The target was the probable Fe(2+)-trafficking protein from Psittacicella.

Target sequence: MTRMVFCQYLNKEAPGLPAQFYPGEIGKRIFENISAEAWAIWLKKQTMLVNEHHYNLMNLEHRKILEQAMVDFLFNGKDVTVKGYVAPEKEEQEQEQGEGRFKAL

Starting nanobody (VHH) binder, numbered sequentially along the chain: QVQLVESGGGLVQAGGSLRLSCAASGRTSSLDASGWFRQAPGKERESVAAINLRLGLTHYADSVKGRFTISRDNSKNTVYLQMNSLKPEDTAVYYCAAHSVQEGRTLSLKFYWGQGTQVTVSS

A model of the two together, with the target as the first chain:
């Protein structure tokens, strides 16, 4: 049976993650409060941020910036956008039809 | 499509060590995370260790912290679980798992699982 959480990003009950995939207390907060769908959206944004800003694992400041962006995106209502990569998109205003892929702004 | 193949399981005395390997093949560049789960007879499958394949961040279950280490060899598309100071309660089938973002009506996670490898720790 899929584990259900009240997803703080989606503001509804949704299937959660099967395990904690991010370390520490922040990771526990994610496991308890973020759905698999919301986590997938963040993973897509993380990839875009890393590529856009050339973040790397050896730089502890970069890891802290990514962590703060993650917390802001998942919990603090901040939309983290990747500027200059995507032309102005009429569809970045939430695809309420449940179709298409998540786009960076 | 991704396939995962575990190896390295076996029988070991308490206090001993084993190293499990999880070799990934197929579209491995799409993977965002990998990890190890285990299931003992009569128990539910539980997470043991996880690694973020993009950032190298790791997480461990409390029961294995300080004894187990997850790592990755980027050149071989292989994830390892080094298991030290093994205890009889570590006896289980160990499964390699990984996931990637899958695009459909919404974004979701696609999970991939290996067939499992038996680890038995005798007292």
């Amino acid at each position: 049976m899929t584990r259900m959480v009240f997803c703080q990003y989606l503001n509804k009950e949704a299937p959660g993650l099967p395990a904690q995939f991010y370390p520490g207390e922040i990771g526990k907060r994610i496991f308890e409060n973020i759905s698999a769908e919301a986590w997938a959206i963040w993973l897509k944004k993380q990839t875009m941020l890393v590529n856009e800003h050339h973040y790397n694992l050896m730089n502890l400041e970069h890891r802290k910036i990514l962590e703060q962006a993650m917390v802001d995106f998942l919990f603090n209502g901040k939309d983290v956008t990747v500027k200059g990569y995507v032309a102005p998109e009429k569809e970045e205003q939430e695809q309420e039809q449940g179709e298409g892929r998540f786009k960076a702004l | 499509q991704v396939q995962l193949v575990e190896s390295g399981g076996g029988l070991v005395q308490a206090g001993g060590s084993l190293r499990l390997s999880c070799a990934a093949s197929g579209r491995t560049s799409s993977l965002d995370a990998s990890g190890w789960f285990r299931q003992a007879p009569g128990k539910e499958r539980e997470s043991v260790a996880a690694i973020n394949l993009r950032l190298g961040l790791t997480h461990y279950a409390d029961s294995v912290k300080g004894r187990f280490t997850i790592s990755r060899d980027n050149s071989k598309n292989t994830v390892y679980l080094q298991m030290n100071s093994l205890k009889p309660e570590d006896t289980a089938v160990y499964y390699c798992a990984a996931h990637s973002v899958q695009e459909g009506r919404t974004l979701s996670l696609k999970f991939y699982w290996g067939q499992g490898t038996q680890v038995t720790v005798s007292s």

All structures and binding effects described here were computed rather than measured.

The first step substituted D to Y at position 32, in CDR1, where the aspartate lay against target L43. The variant showed a predicted loss in affinity. The tyrosine kept that contact and hydrogen-bonded to target T47, but the binder shifted, suggesting that the ring fitted only at a cost elsewhere. D32 was retained.

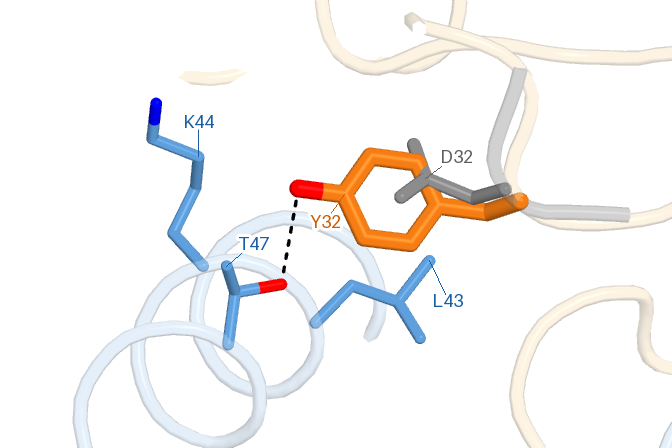
D to Y at position 32, with the old side chain gray, the new one orange and target L43, K44 and T47 blue. Each close-up shows one of several predicted models, with close polar atoms joined by dashes; the text goes by what most predictions agree on, which may be fewer bonds.

The next substitution was L to P at position 107, in CDR3, where the leucine touched target A40, I41 and F102. The variant was predicted to bind more strongly than the working design. Proline kept the two helical residues, A40 and I41, and exchanged F102 for K44, while binder L55 and V101 each lost a contact. These changes did not clearly explain the gain, though proline may have stiffened the loop in a suitable shape. P107 was carried forward.

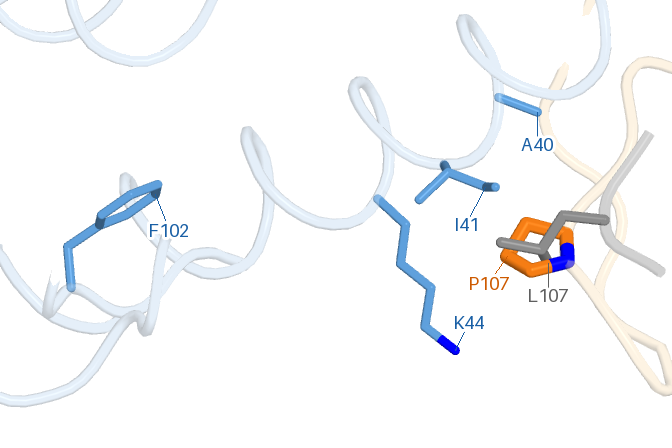
L to P at position 107, beside target A40, I41, K44 and F102.

In CDR1, A to Y at position 33 replaced a methyl group that touched target F21. Relative to the working design, predicted binding improved greatly. The tyrosine reached target F21, W39 and L43, and the binder settled into a new pose. Framework F37 gained target Q20 and F21, and framework S47 hydrogen-bonded to the Q20 backbone, although a few other contacts disappeared. The ring probably filled a hydrophobic space that alanine had left open. Y33 joined the working design.

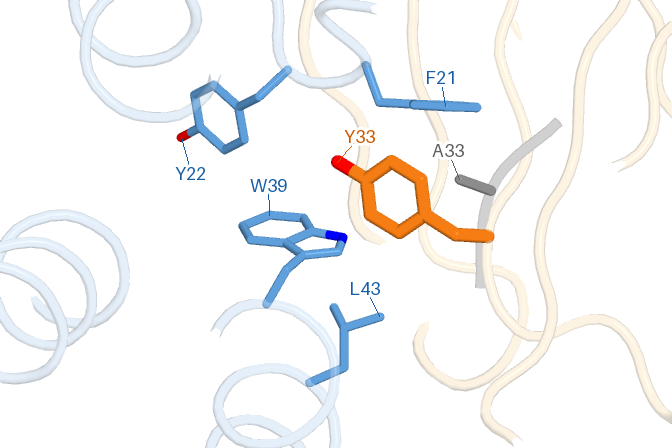
A to Y at position 33, beside target F21, Y22, W39 and L43.

The following step made V to F at position 101, a CDR3 residue resting on target A40. Computed affinity was essentially unchanged. Phenylalanine added a contact with target K44, but a ring against a flexible, charged side chain apparently offered little. V101 stayed.

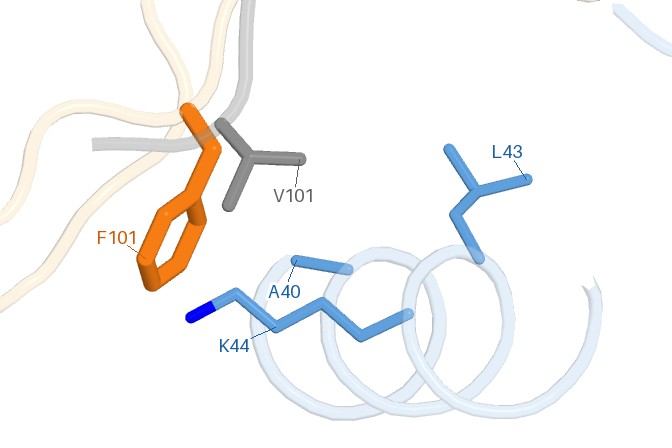
V to F at position 101, beside target A40, L43 and K44.

In CDR2, L to G at position 55 removed a side chain lying along target Q46, T47 and V50. The variant was expected to bind less strongly than the working design. Glycine only grazed target V50 and L57. Other binder residues gained contacts, but these seemingly could not replace the leucine's cover of the helix. L55 was kept.

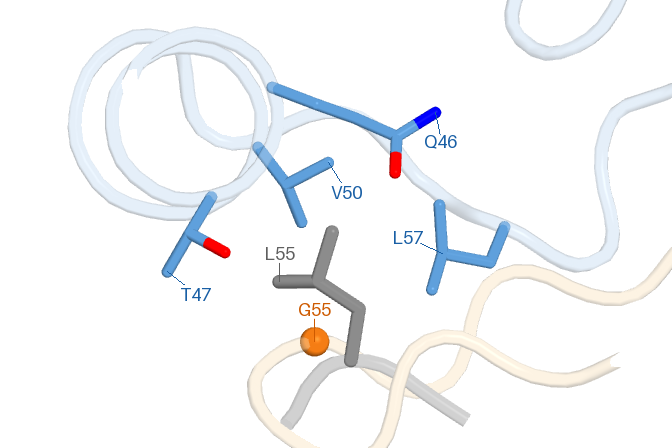
L to G at position 55, beside target Q46, T47, V50 and L57.

Next came H to Y at position 99, in CDR3, where the histidine touched target F21 and hydrogen-bonded to target W39. Modelled binding deteriorated. Tyrosine preserved both interactions and added packing against target W39 and L43, but binder Y33 lost those same two partners, and binder S47 lost its bond to the target Q20 backbone. The two tyrosines appeared to compete for one space, and H99 remained.

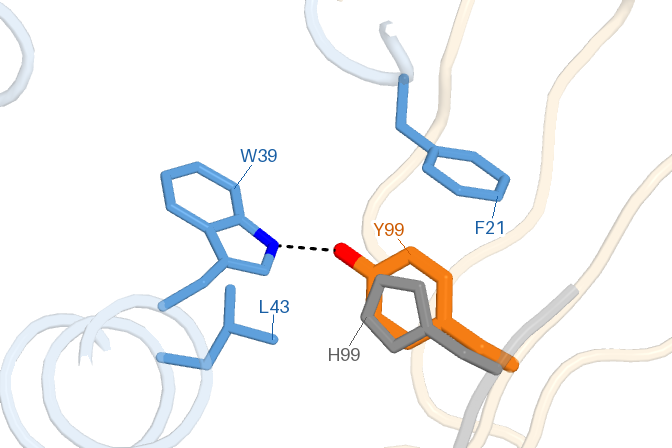
H to Y at position 99, beside target F21, W39 and L43.

At the base of CDR3, A to I at position 97 enlarged a residue touching target F21. The result was a large predicted loss in affinity. Isoleucine still met F21, and binder W113 gained target P18, but binder F37 no longer reached F21. The branched side chain probably crowded the pocket holding that ring. A97 was retained.

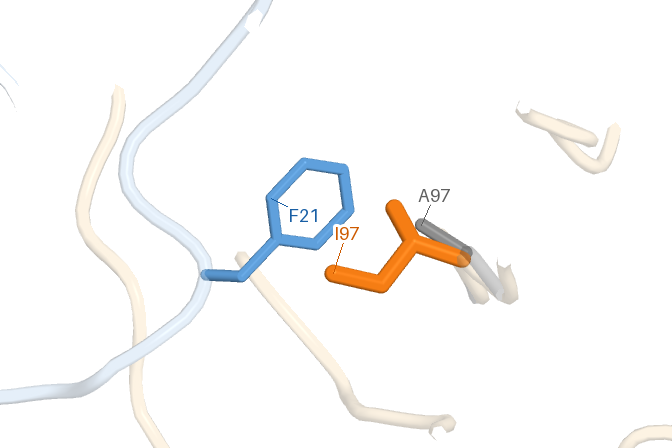
A to I at position 97, beside target F21, with the old binder superimposed on the new pose.

Another CDR3 step made L to M at position 109, where the leucine contacted target A36, W39 and A40. The variant was predicted to bind about as strongly as the working design. Methionine touched the same three residues, suggesting that this helical surface accepted either medium-sized hydrophobic side chain. L109 stayed.

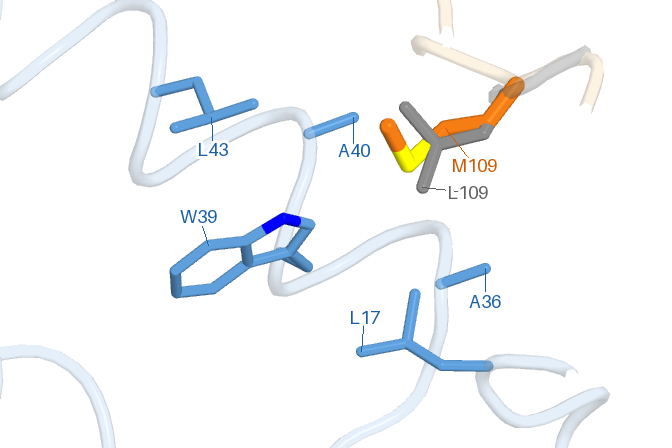
L to M at position 109, beside target L17, A36, W39, A40 and L43.

In CDR2, T to L at position 58 replaced a residue in marginal contact with target R63. Predicted binding deteriorated sharply. Leucine made no consistent contact with the target. So small a change in contacts did not explain the size of the loss, although threonine may have offered the arginine a polar partner or supported the local strand. T58 was kept.

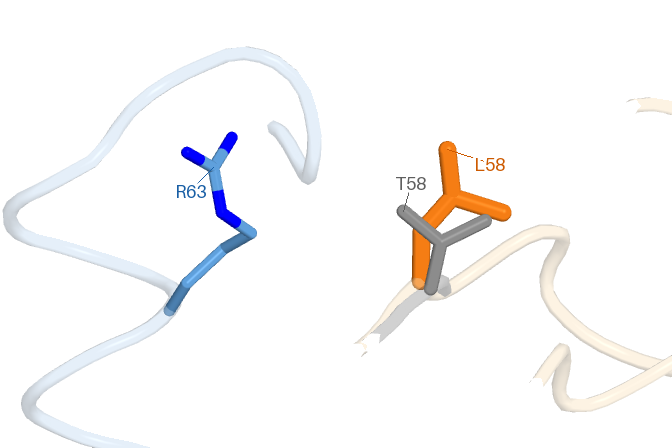
T to L at position 58, beside target R63.

The substitution N to S at position 52, also in CDR2, shortened a side chain that hydrogen-bonded to target Q46. Computed affinity fell. Serine had no persistent target contact, and the bond from binder S47 to the target Q20 backbone also vanished. Serine was probably too short to reach the glutamine, and N52 remained.

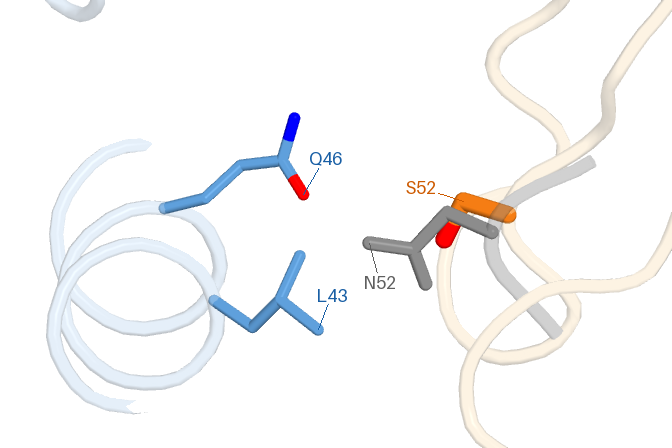
N to S at position 52, beside target L43 and Q46.

In CDR3, F to D at position 111 replaced a ring nestled against target L17, P18 and F21. The variant was expected to bind far less strongly than the working design. It could not be placed reliably on the target, so no new contacts could be assigned. Burying a charge against this nonpolar loop would probably be costly. F111 was retained.

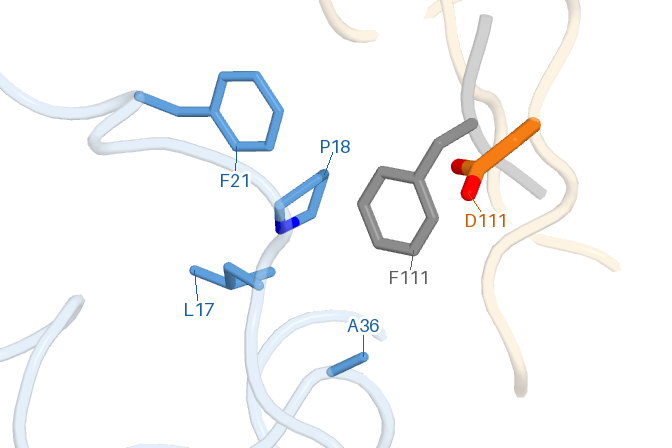
F to D at position 111, beside target L17, P18, F21 and A36.

The next step made L to Q at position 57, in CDR2, where the binder's leucine touched the target's own L57 and R63. Modelled binding deteriorated greatly. Glutamine gave up both contacts and hydrogen-bonded to target Q46 instead. Binder S47, A50 and L109 each lost an interaction, though L109 gained target L17. A new polar bond apparently could not repay the lost hydrophobic packing, so the leucine stayed.

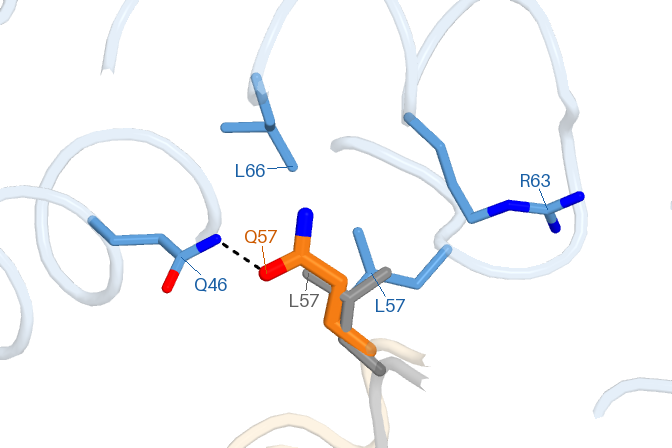
L to Q at position 57, beside target Q46, L57, R63 and L66.

At the end of CDR1, G to I at position 35 added a side chain where there had been no stable target contact. The variant showed a predicted gain in affinity. Isoleucine touched target F21, and binder W113 reached target P18. Binder Y33 gained a hydrogen bond to the F21 backbone, while binder S47 lost one. The side chain probably filled a gap beside the F21 ring. I35 was carried forward.

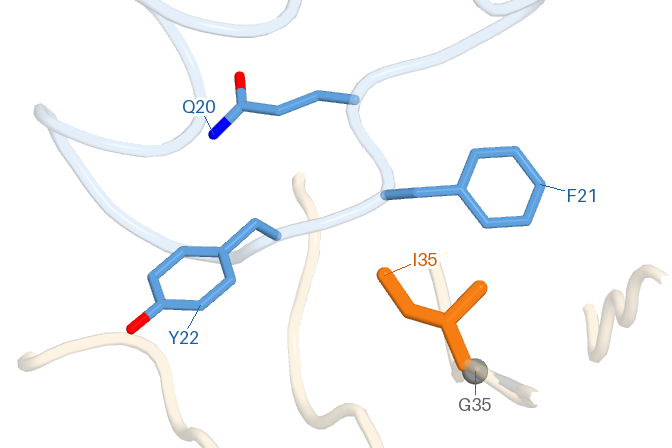
G to I at position 35, beside target Q20, F21 and Y22.

The substitution Y to T at position 33 removed the ring that contacted target F21, W39 and L43 and bonded to the F21 backbone. The variant was predicted to bind less strongly than the working design. Threonine touched only F21, and the pose shifted, undoing the contacts that binder F37 and S47 had gained when tyrosine was introduced. Despite some new contacts elsewhere, threonine, like alanine, seemed too small to span the site. Y33 was kept.

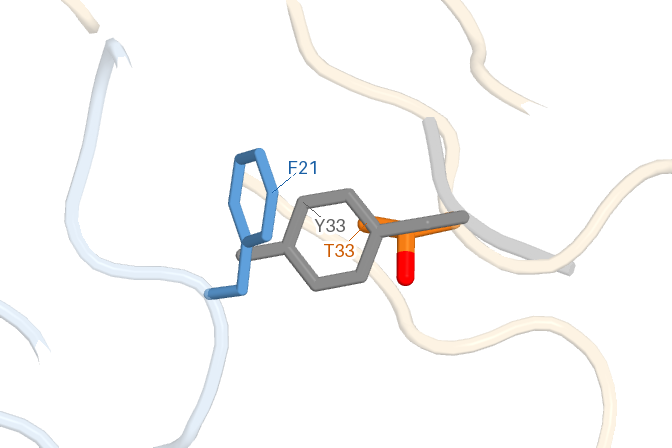
Y to T at position 33, beside target F21, with the old binder superimposed on the new pose.

The following step, Y to F at position 33, removed only the hydroxyl from that same side chain. Predicted binding persisted essentially unchanged. Phenylalanine lacked the backbone hydrogen bond but still contacted target F21, W39 and L43. Together with the alanine and threonine results, this implied that the ring supplied the benefit. Y33 remained.

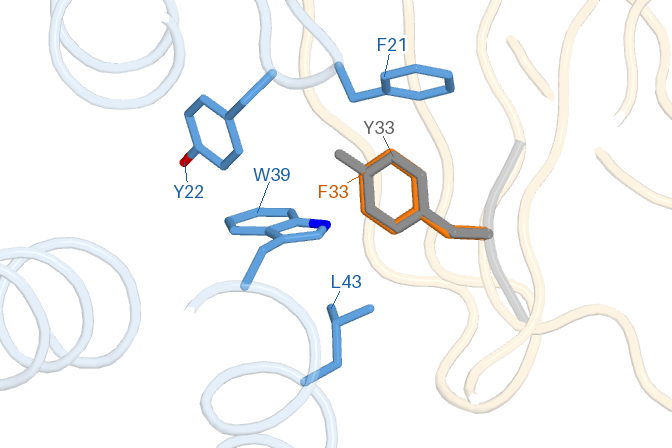
Y to F at position 33, beside target F21, Y22, W39 and L43.

Next, I to A at position 35 trimmed the side chain touching target F21. Computed affinity showed no clear change. Alanine still reached F21, although the neighbouring contacts of binder Y33, S47 and W113 reverted to their state with glycine. A methyl group therefore seemed sufficient, and those neighbouring changes probably mattered little. I35 stayed.

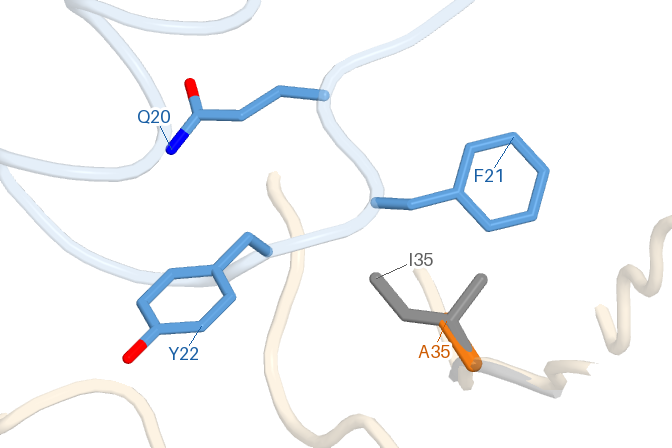
I to A at position 35, beside target Q20, F21 and Y22.

In CDR2, H to F at position 59 replaced a ring that lay against target Y22 and P23 and hydrogen-bonded to Y22. The variant was expected to bind far less strongly than the working design. Phenylalanine kept both packing contacts but could not form the bond, which suggested that this site needed a polar ring. H59 was retained.

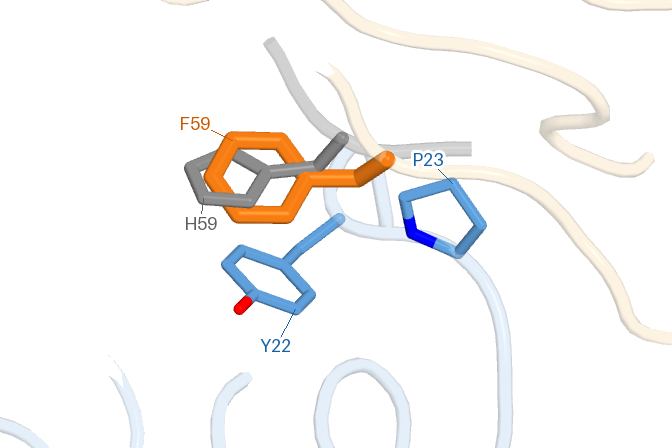
H to F at position 59, beside target Y22 and P23.

The substitution H to Y at position 99 was then repeated with I35 present, the histidine still touching target F21 and bonding to target W39. Modelled binding deteriorated. Tyrosine again spread across target F21, W39 and L43 and kept the bond, while binder Y33 lost its contacts with F21 and W39. Competition between the rings was again the likely cause, and H99 was kept.

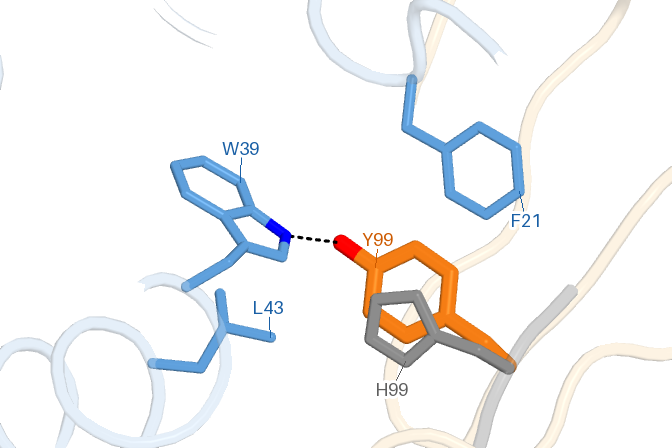
H to Y at position 99, beside target F21, W39 and L43.

The best design overall combined L to P at position 107, A to Y at position 33 and G to I at position 35. It was predicted to bind far more strongly than the starting nanobody, with a confidently modelled interface.

Final sequence: QVQLVESGGGLVQAGGSLRLSCAASGRTSSLDYSIWFRQAPGKERESVAAINLRLGLTHYADSVKGRFTISRDNSKNTVYLQMNSLKPEDTAVYYCAAHSVQEGRTPSLKFYWGQGTQVTVSS

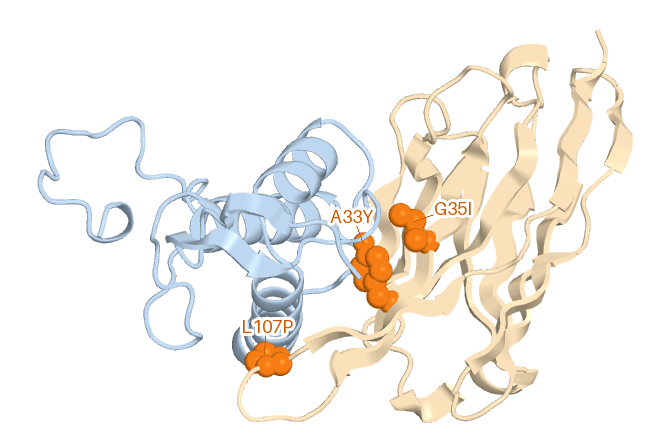
The final complex, with the target pale blue, the binder pale orange and the side chains that differ from the start as orange spheres.

Overall, the predictions favored a snug, largely hydrophobic pocket around target F21, lined by binder Y33, I35, F37, A97, H99, F111 and W113. They called for an aromatic ring at position 33 to reach target W39 and L43, a nonpolar side chain at 35, even a small one, and phenylalanine rather than a charge at 111. Along the target's helices, they favored proline at 107, leucine or methionine at 109, and leucines at 55 and 57. Polar residues were preferred at three CDR2 positions: binder N52, T58 and H59, which in the final model hydrogen-bonded to target Q46, R63 and Y22, respectively. The predictions argued against extra bulk at positions 32, 97 and 99, and against trading established packing or hydrogen bonds for new contacts.